# Mutating a minibinder against a fumarase C C-terminal domain-containing protein

Target, a bacterial fumarase C C-terminal domain-containing protein: MGLEARKDNIKRHLEDSLMTVTALTPKLGYDRAVQVAMTAFEKNISLREAVIILGLLSAEEFDDAVKFERMLGYKR

Starting binder, 92 residues: ESEIEEFIELLAELVEEYAPLLPPDDEDGRERRAIAVFLIILEVHREVAPSLRMRPRIEKDFVEVEVEDEDGERRIIRFYFDPDGSIRIEVD

The predicted pose of the binder on its target:
Amino acid sequence: MGLEARKDNIKRHLEDSLMTVTALTPKLGYDRAVQVAMTAFEKNISLREAVIILGLLSAEEFDDAVKFERMLGYKR
Amino acid sequence: ESEIEEFIELLAELVEEYAPLLPPDDEDGRERRAIAVFLIILEVHREVAPSLRMRPRIEKDFVEVEVEDEDGERRIIRFYFDPDGSIRIEVD
Repeated sequence: MGLEARKDNIKRHLEDSLMTVTALTPKLGYDRAVQVAMTAFEKNISLREAVIILGLLSAEEFDDAVKFERMLGYKR
Repeated sequence: ESEIEEFIELLAELVEEYAPLLPPDDEDGRERRAIAVFLIILEVHREVAPSLRMRPRIEKDFVEVEVEDEDGERRIIRFYFDPDGSIRIEVD
């Protein structure tokens, strides 16, 4: 796998991560969004799992927030 | 080229590529840039250099990461968020 394919993987994952943070920040605020990102790094888990482990949103609340944000971004 | 150097080069390249796409520089914009840069660091680390130990520090005006390889070699990379929307990169 060459450098270009690794960059494509990174960009694809990053697009999902940025959309997730965009969906979460209005609900959580900046400080908690940072906490979520840091927890995901520290535990080597997804942003979704980090939010749930921290008790900030339920799985359903997270999934609804992300679904709503994805719908808005798509229609723009 | 070392694993650390590879990590730094790709990270700097991607941060520079994403810089014009990040939120504009106002009070809220700097906050979003810090999280965005941290996410870039995380994804690059996971994809190309998962063996490096990483110690991040996230602030509103800058993000820093210290990386250390198996041999104990350390480097620090800092990303400063300027009011004009630019991101300056500093390597120890």

The target site is mostly helical. It includes a stretch from Arg6 to Leu18, continues through Val21, and reaches the nonpolar side chains of Tyr30, Val34, Met38 and Phe41. The binder faces it with two helices, a strand and a loop.

All structures here are computer models, and every effect on binding is predicted from them rather than measured. Mutations are always in the binder. Each mutant is built on and compared with the reference, the best design so far. Because mutations come in groups, explanations are inferences.

## Leu14Gln, Glu31Trp, Arg46Ile

Problem: How does the starting binder fare with Leu14Gln, Glu31Trp and Arg46Ile?

Solution: It suffers a large predicted loss. Trp31 adds target Ala33 to its Tyr30 contact, but polar Gln14 only grazes target Ile10, where leucine packed. Ile46 cannot keep arginine's hydrogen bonds to the target backbone, and binder Glu17 loses its salt bridge to target Lys11.

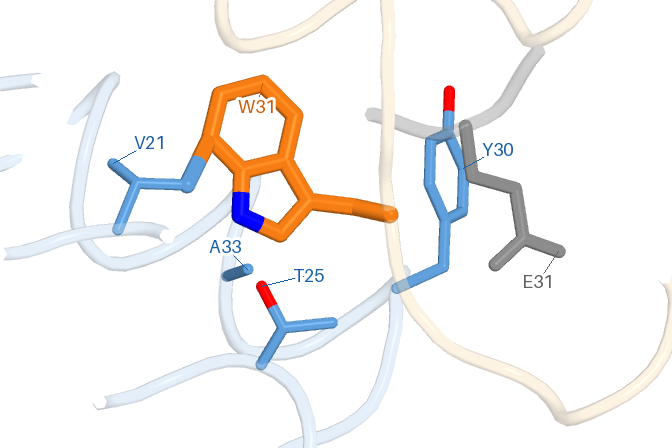
Glu31Trp near target Tyr30 and Ala33, with the old binder laid onto the new pose (old side chain gray, new orange, target residues blue). Each close-up shows one of several predicted models, with close polar atoms joined by dashes; the text counts only contacts that most of the models share.

## Leu10Tyr, Arg46Lys, Val48Pro

Problem: What follows from Leu10Tyr, Arg46Lys and Val48Pro?

Solution: A large loss is predicted. Tyr10 trades target Leu3 for Ile10, Lys46 drops arginine's backbone hydrogen bonds, and Pro48 merely brushes target Arg6. Proline may disturb the second helix, since neighboring Glu47 loses its hydrogen bond to target Asn9.

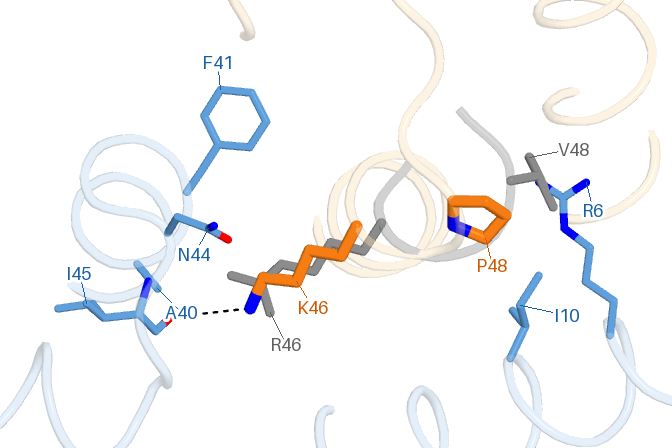
Arg46Lys and Val48Pro with target Arg6, Asn44 and Ile45.

## Tyr18Arg, Ile40Val, Glu43Thr

Problem: What do Tyr18Arg, Ile40Val and Glu43Thr do?

Solution: They bring a large predicted loss. Arg18 hardly meets target Lys11 and Leu14, where the tyrosine ring rested, and Lys11 may repel it. Val40 retains target Leu14, but the shorter Thr43 leaves target His13 and Leu14 for Ile10.

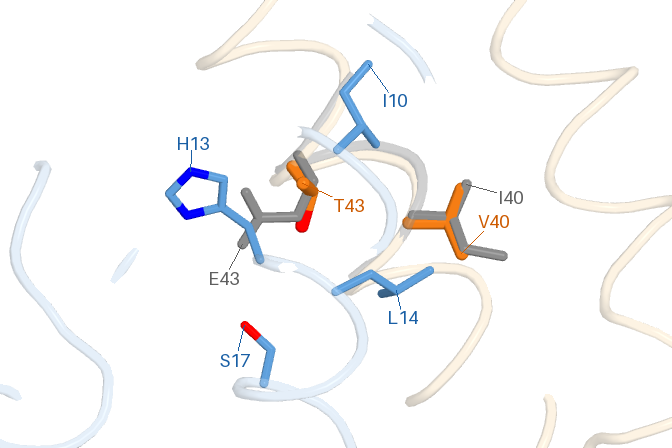
Glu43Thr and Ile40Val with target Ile10, His13 and Leu14.

## Glu13Gln, Leu42Phe, Val44Ile

Problem: How do Glu13Gln, Leu42Phe and Val44Ile compare with the reference?

Solution: The result is a predicted loss. Neutral Gln13 reduces the salt bridge with target Lys7 to a hydrogen bond, a plausible cost. Phe42 touches target Ala40 as well as Phe41, and Ile44 stays on target Ile10. Binder Arg46 loses its backbone hydrogen bonds.

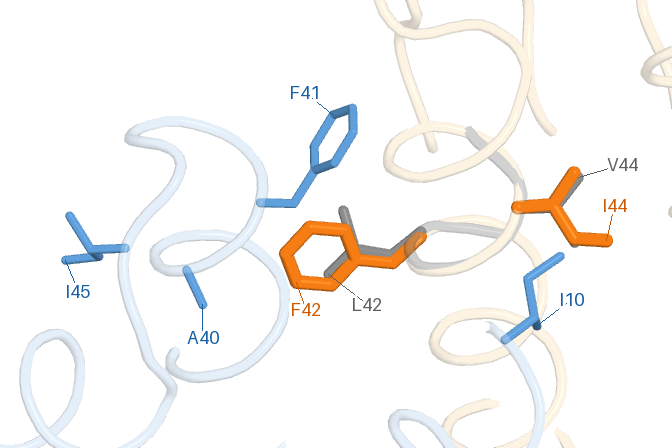
Leu42Phe and Val44Ile with target Ile10, Ala40 and Phe41.

## Leu39Ile, Glu43Tyr, Lys60Glu

Problem: What happens with Leu39Ile, Glu43Tyr and Lys60Glu?

Solution: The predicted loss is large. Ile39, which branches closer to the backbone, keeps target Val21 and reaches Leu47 but leaves Ser17 and Leu18. Glu60 gives up lysine's contact with target Tyr30. A new hydrogen bond from Tyr43 to target Ser17 apparently cannot compensate.

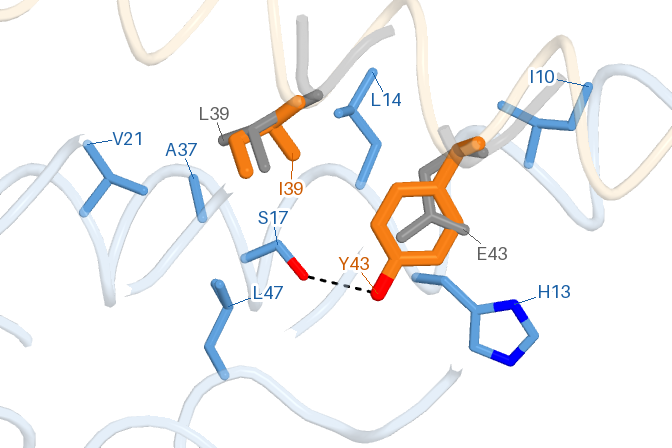
Leu39Ile and Glu43Tyr with target His13, Ser17, Val21 and Leu47.

## Tyr18Asn, Ile35Asn, Phe38Leu

Problem: Where do Tyr18Asn, Ile35Asn and Phe38Leu lead?

Solution: They lead to a large predicted loss. Ile35 nestled among target Val21, Tyr30, Ala33 and Val34, whereas polar Asn35 keeps only Val34. Leu38 leaves target Ala37 and Phe41, and Asn18 leaves target Lys11. Reduced nonpolar coverage is the likely cause.

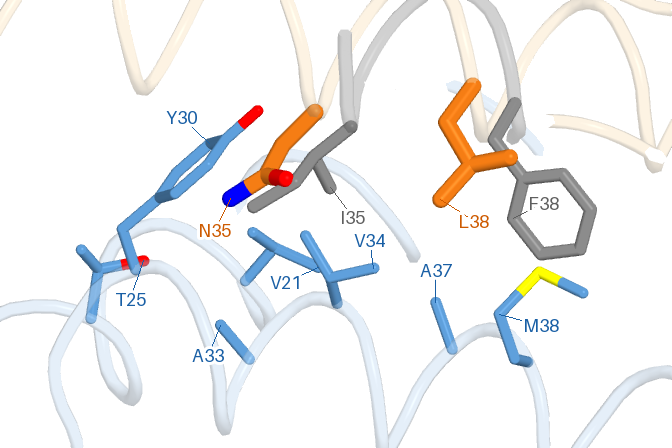
Ile35Asn and Phe38Leu with target Val21, Tyr30, Val34 and Met38.

## Leu21Pro, Leu42Thr, Lys60Ile

Problem: What is the effect of Leu21Pro, Leu42Thr and Lys60Ile?

Solution: A gain is predicted, and this mutant becomes the reference. Thr42 stays on target Phe41, and Ile60 offers target Tyr30 an uncharged surface. Pro21, like the leucine before it, has no lasting target contact, but may stiffen its loop. Binder Tyr18 gains a hydrogen bond to target Glu15. Arg46 loses its backbone hydrogen bonds, so these seem dispensable.

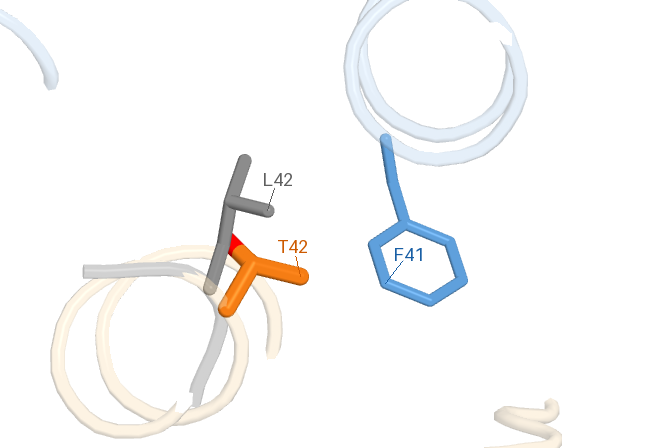
Leu42Thr with target Phe41.

## Tyr18Trp, Phe38Ile, Val44Glu

Problem: How does the reference respond to Tyr18Trp, Phe38Ile and Val44Glu?

Solution: It shows a large predicted loss. Trp18 covers the same target residues as tyrosine but lacks the hydroxyl that bonded to target Glu15. Ile38 loses target Phe41, and Glu44 puts a charge beside nonpolar target Ile10, scarcely touching what valine covered.

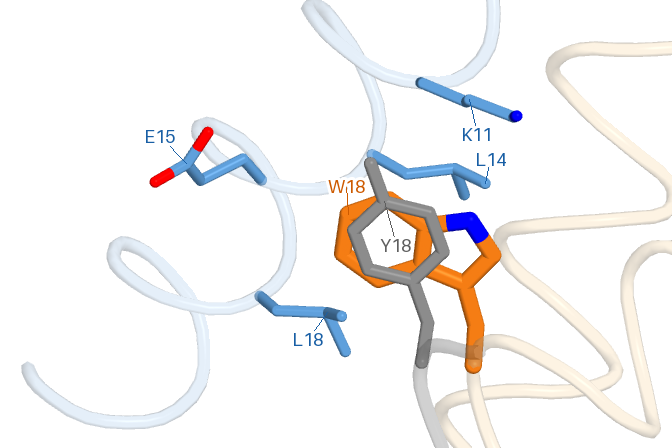
Tyr18Trp with target Lys11, Leu14, Glu15 and Leu18.

## Ala36Gly, Thr42Glu, Ile60Phe

Problem: What comes of Ala36Gly, Thr42Glu and Ile60Phe?

Solution: This mutant gives a predicted loss. Gly36 skims target Leu18 as alanine did, but glycine tends to loosen helices. Glu42 still meets target Phe41, while Phe60 largely leaves target Tyr30. Binder Tyr18 also loses target Glu15.

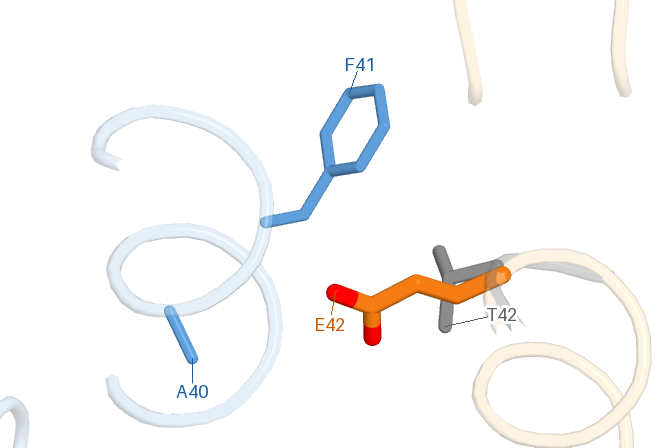
Thr42Glu with target Ala40 and Phe41.

## Glu13Leu, Tyr18Asp, Glu31Met

Problem: How do Glu13Leu, Tyr18Asp and Glu31Met affect the design?

Solution: Together they produce a predicted loss. Leu13 touches target Lys7 but cannot form a salt bridge. Short Asp18 keeps only target Lys11, giving up Leu14, Leu18 and Glu15, whose charge may repel it. Met31 preserves the contact with target Tyr30.

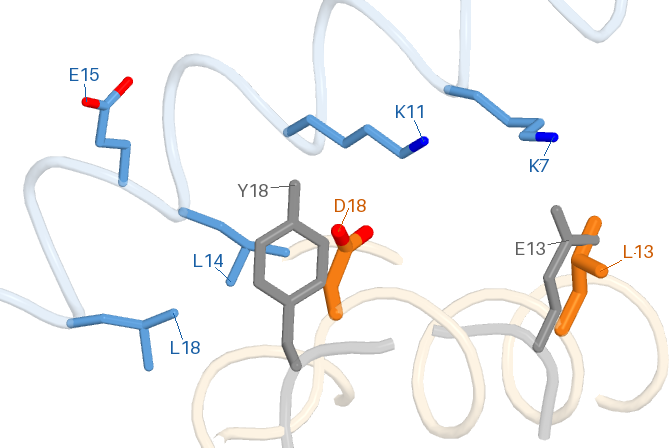
Tyr18Asp and Glu13Leu with target Lys7, Lys11, Leu14 and Glu15.

## Tyr18Lys, Phe38Ile, Ile58Glu

Problem: What results from Tyr18Lys, Phe38Ile and Ile58Glu?

Solution: The models predict a large loss. Lys18 forms a salt bridge with target Glu15 but leaves Lys11 and Leu18. Glu58 hydrogen-bonds to target Tyr30 but leaves Met38, and Ile38 again misses target Phe41. The new polar bonds seem a poor exchange for the lost packing.

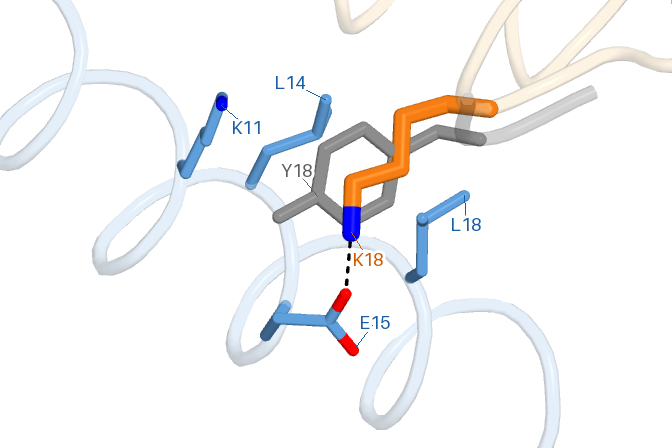
Tyr18Lys with target Lys11, Leu14, Glu15 and Leu18.

## Thr42Ile, Pro56Phe, Ile58Tyr

Problem: How does the interface take Thr42Ile, Pro56Phe and Ile58Tyr?

Solution: A predicted loss follows. Ile42 adds target Ala37, Phe56 keeps target Met38 and Phe41, and Tyr58 retains only target Val34. The added bulk may crowd binder Phe38, which shifts from target Ala37 and Phe41 toward Val34.

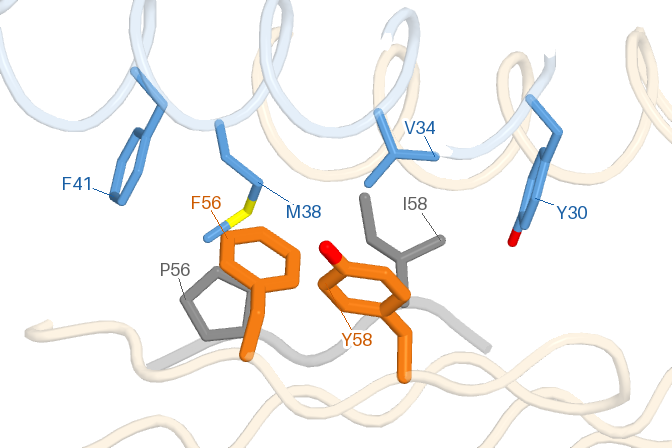
Pro56Phe and Ile58Tyr with target Val34, Met38 and Phe41.

## Glu31Val, Phe38Arg, Glu59Met

Problem: What do Glu31Val, Phe38Arg and Glu59Met bring?

Solution: The outcome is a large predicted loss. Arg38 only grazes target Ala37, Met38 and Phe41, a nonpolar patch that probably suits a phenyl ring better than a charge. Val31 adds target Val34, while Met59 loses a faint contact with target Tyr30.

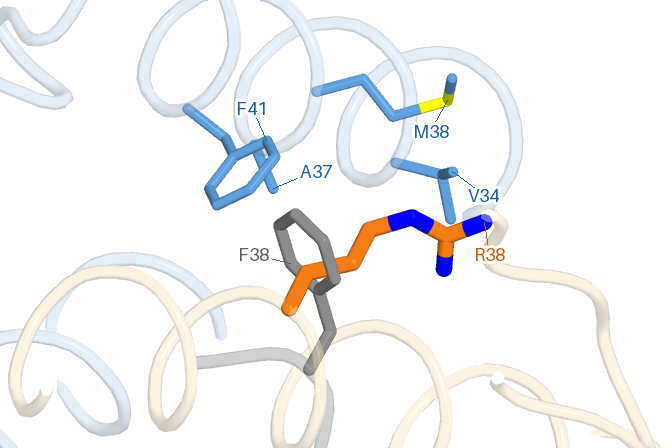
Phe38Arg with target Ala37, Met38 and Phe41.

## Ala34Phe, Ala36Val, Glu43Gln

Problem: How does a mutant with Ala34Phe, Ala36Val and Glu43Gln perform?

Solution: It incurs a large predicted loss, which the contacts do little to explain. Gln43 keeps target His13 and Leu14, and Val36 still skims target Leu18. Phe34 loses only alanine's light touch on target Tyr30.

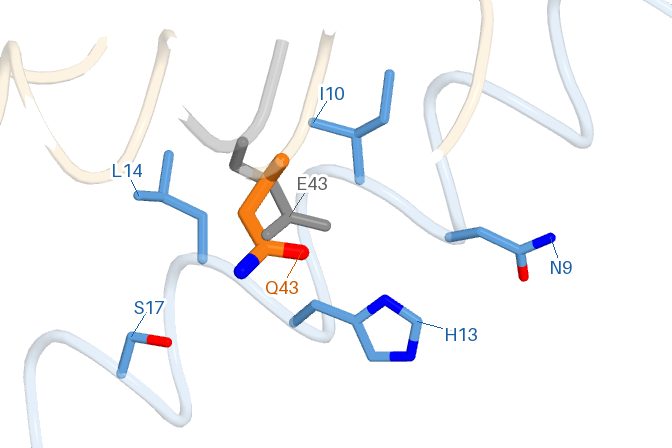
Glu43Gln with target His13 and Leu14.

## Arg32Leu, Ala34Ser, Ile35Leu

Problem: What changes with Arg32Leu, Ala34Ser and Ile35Leu?

Solution: The mutant shows a predicted gain and becomes the reference. Ser34 rests against target Tyr30 and hydrogen-bonds to it, where alanine hardly reached. Leu35 keeps isoleucine's nonpolar partners. Leu32 brushes target Val21, Thr22 and Thr25, where arginine made no stable contact. The hydrogen bond is a plausible contributor, though its effect is not isolated.

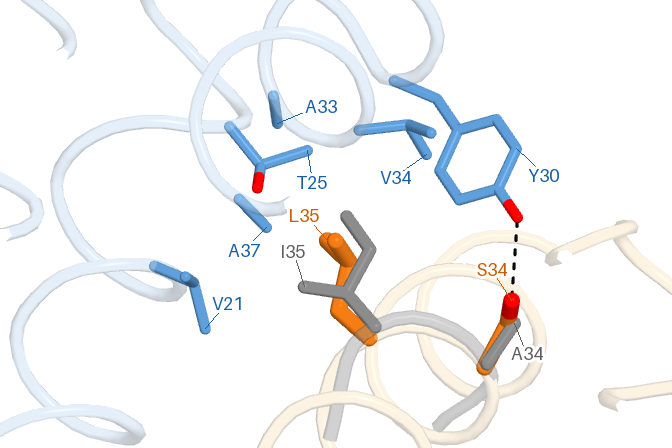
Ile35Leu and Ala34Ser with target Val21, Tyr30, Ala33 and Val34.

## Ser34Trp, Glu47Asp, Ile60Leu

Problem: What is the outcome of Ser34Trp, Glu47Asp and Ile60Leu?

Solution: A large predicted loss results. Trp34 drops the hydrogen bond to target Tyr30, and binder Leu35 and Leu60 both lose that ring, suggesting that bulk fits poorly here. The shorter Asp47 bonds to target His13 instead of Asn9 and leaves Arg6.

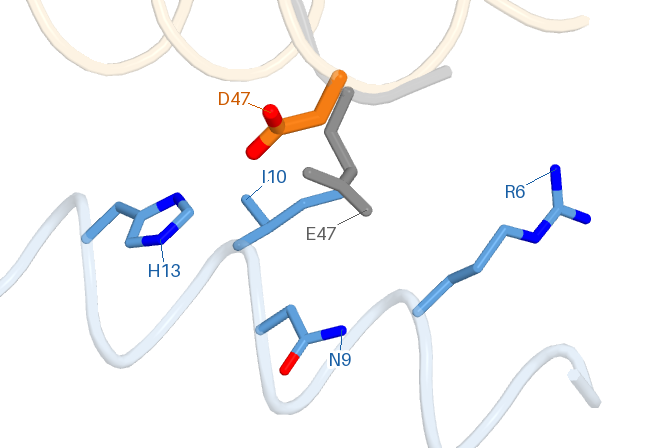
Glu47Asp with target Arg6, Asn9, Ile10 and His13.

## His45Asp, Glu47Arg, Glu59Asp

Problem: How do His45Asp, Glu47Arg and Glu59Asp play out?

Solution: They give a predicted loss. Arg47 also switches from target Asn9 to His13 and leaves Arg6, perhaps through charge repulsion. Binder Val44 and Val48 lose their packing too. Asp45 and Asp59 remain marginal, near target Phe41 and Tyr30 respectively.

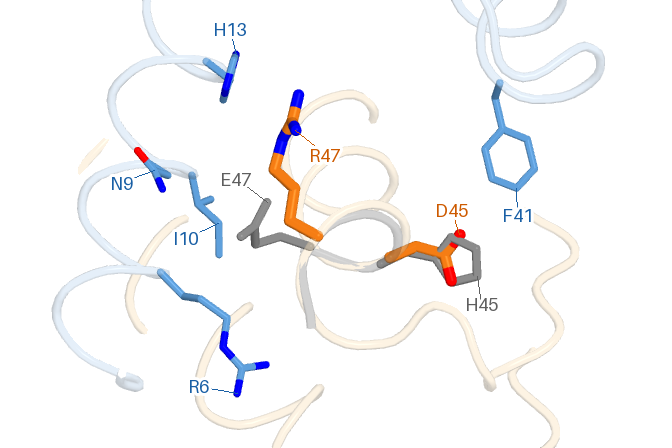
Glu47Arg and His45Asp with target Arg6, Asn9, His13 and Phe41.

## Ile40Thr, Val48Ala, Ile60Ser

Problem: What happens under Ile40Thr, Val48Ala and Ile60Ser?

Solution: A loss is predicted. Thr40 still meets target Leu14, but Ala48 and Ser60 seem too small to cover target Arg6 and Tyr30 as their predecessors did. Binder Leu35 also loses target Val21.

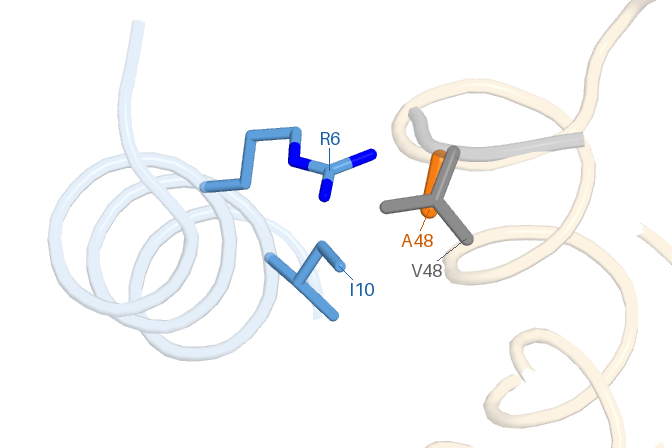
Val48Ala with target Arg6 and Ile10.

## The resulting design

The best design carries Leu21Pro, Arg32Leu, Ala34Ser, Ile35Leu, Leu42Thr and Lys60Ile. It shows a large predicted gain over the start, and its interface is modelled with confidence.

Final sequence: ESEIEEFIELLAELVEEYAPPLPPDDEDGRELRSLAVFLIITEVHREVAPSLRMRPRIEIDFVEVEVEDEDGERRIIRFYFDPDGSIRIEVD

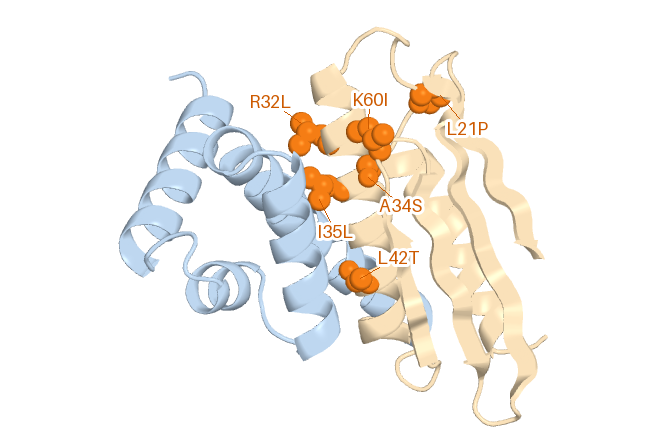
The final complex, with the target pale blue, the binder pale orange and side chains that differ from the start as orange spheres.

## What this target wants

The predictions favor a nonpolar center on the binder's second helix: Leu35 among target Val21, Tyr30, Ala33 and Val34, Phe38 across target Ala37, Met38 and Phe41, and Leu39 on target Val21. Binder Ile40 and Val44 cover target Leu14 and Ile10. Compact Thr42, Pro56 and Ile58 border Phe38's patch, while target Tyr30 appears to suit a small hydrogen-bonding residue at binder position 34 and isoleucine at 60.

Along the target's Arg6 to Leu18 stretch, the models favor acidic partners: binder Glu13 for Lys7, Glu17 for Lys11, and Glu47 for Arg6 and Asn9, with Val48 alongside. Binder Tyr18 combines ring packing with a hydrogen bond to target Glu15. Every mutant replacing Tyr18, Phe38, Glu43 or Glu47 gives a predicted loss, though always alongside other mutations.

The predictions argue against polar or charged residues at binder positions 35, 38 and 44, large rings at 34, 56 and 58, and glycine or proline in the second helix. They also discourage giving up nonpolar packing to win a polar bond.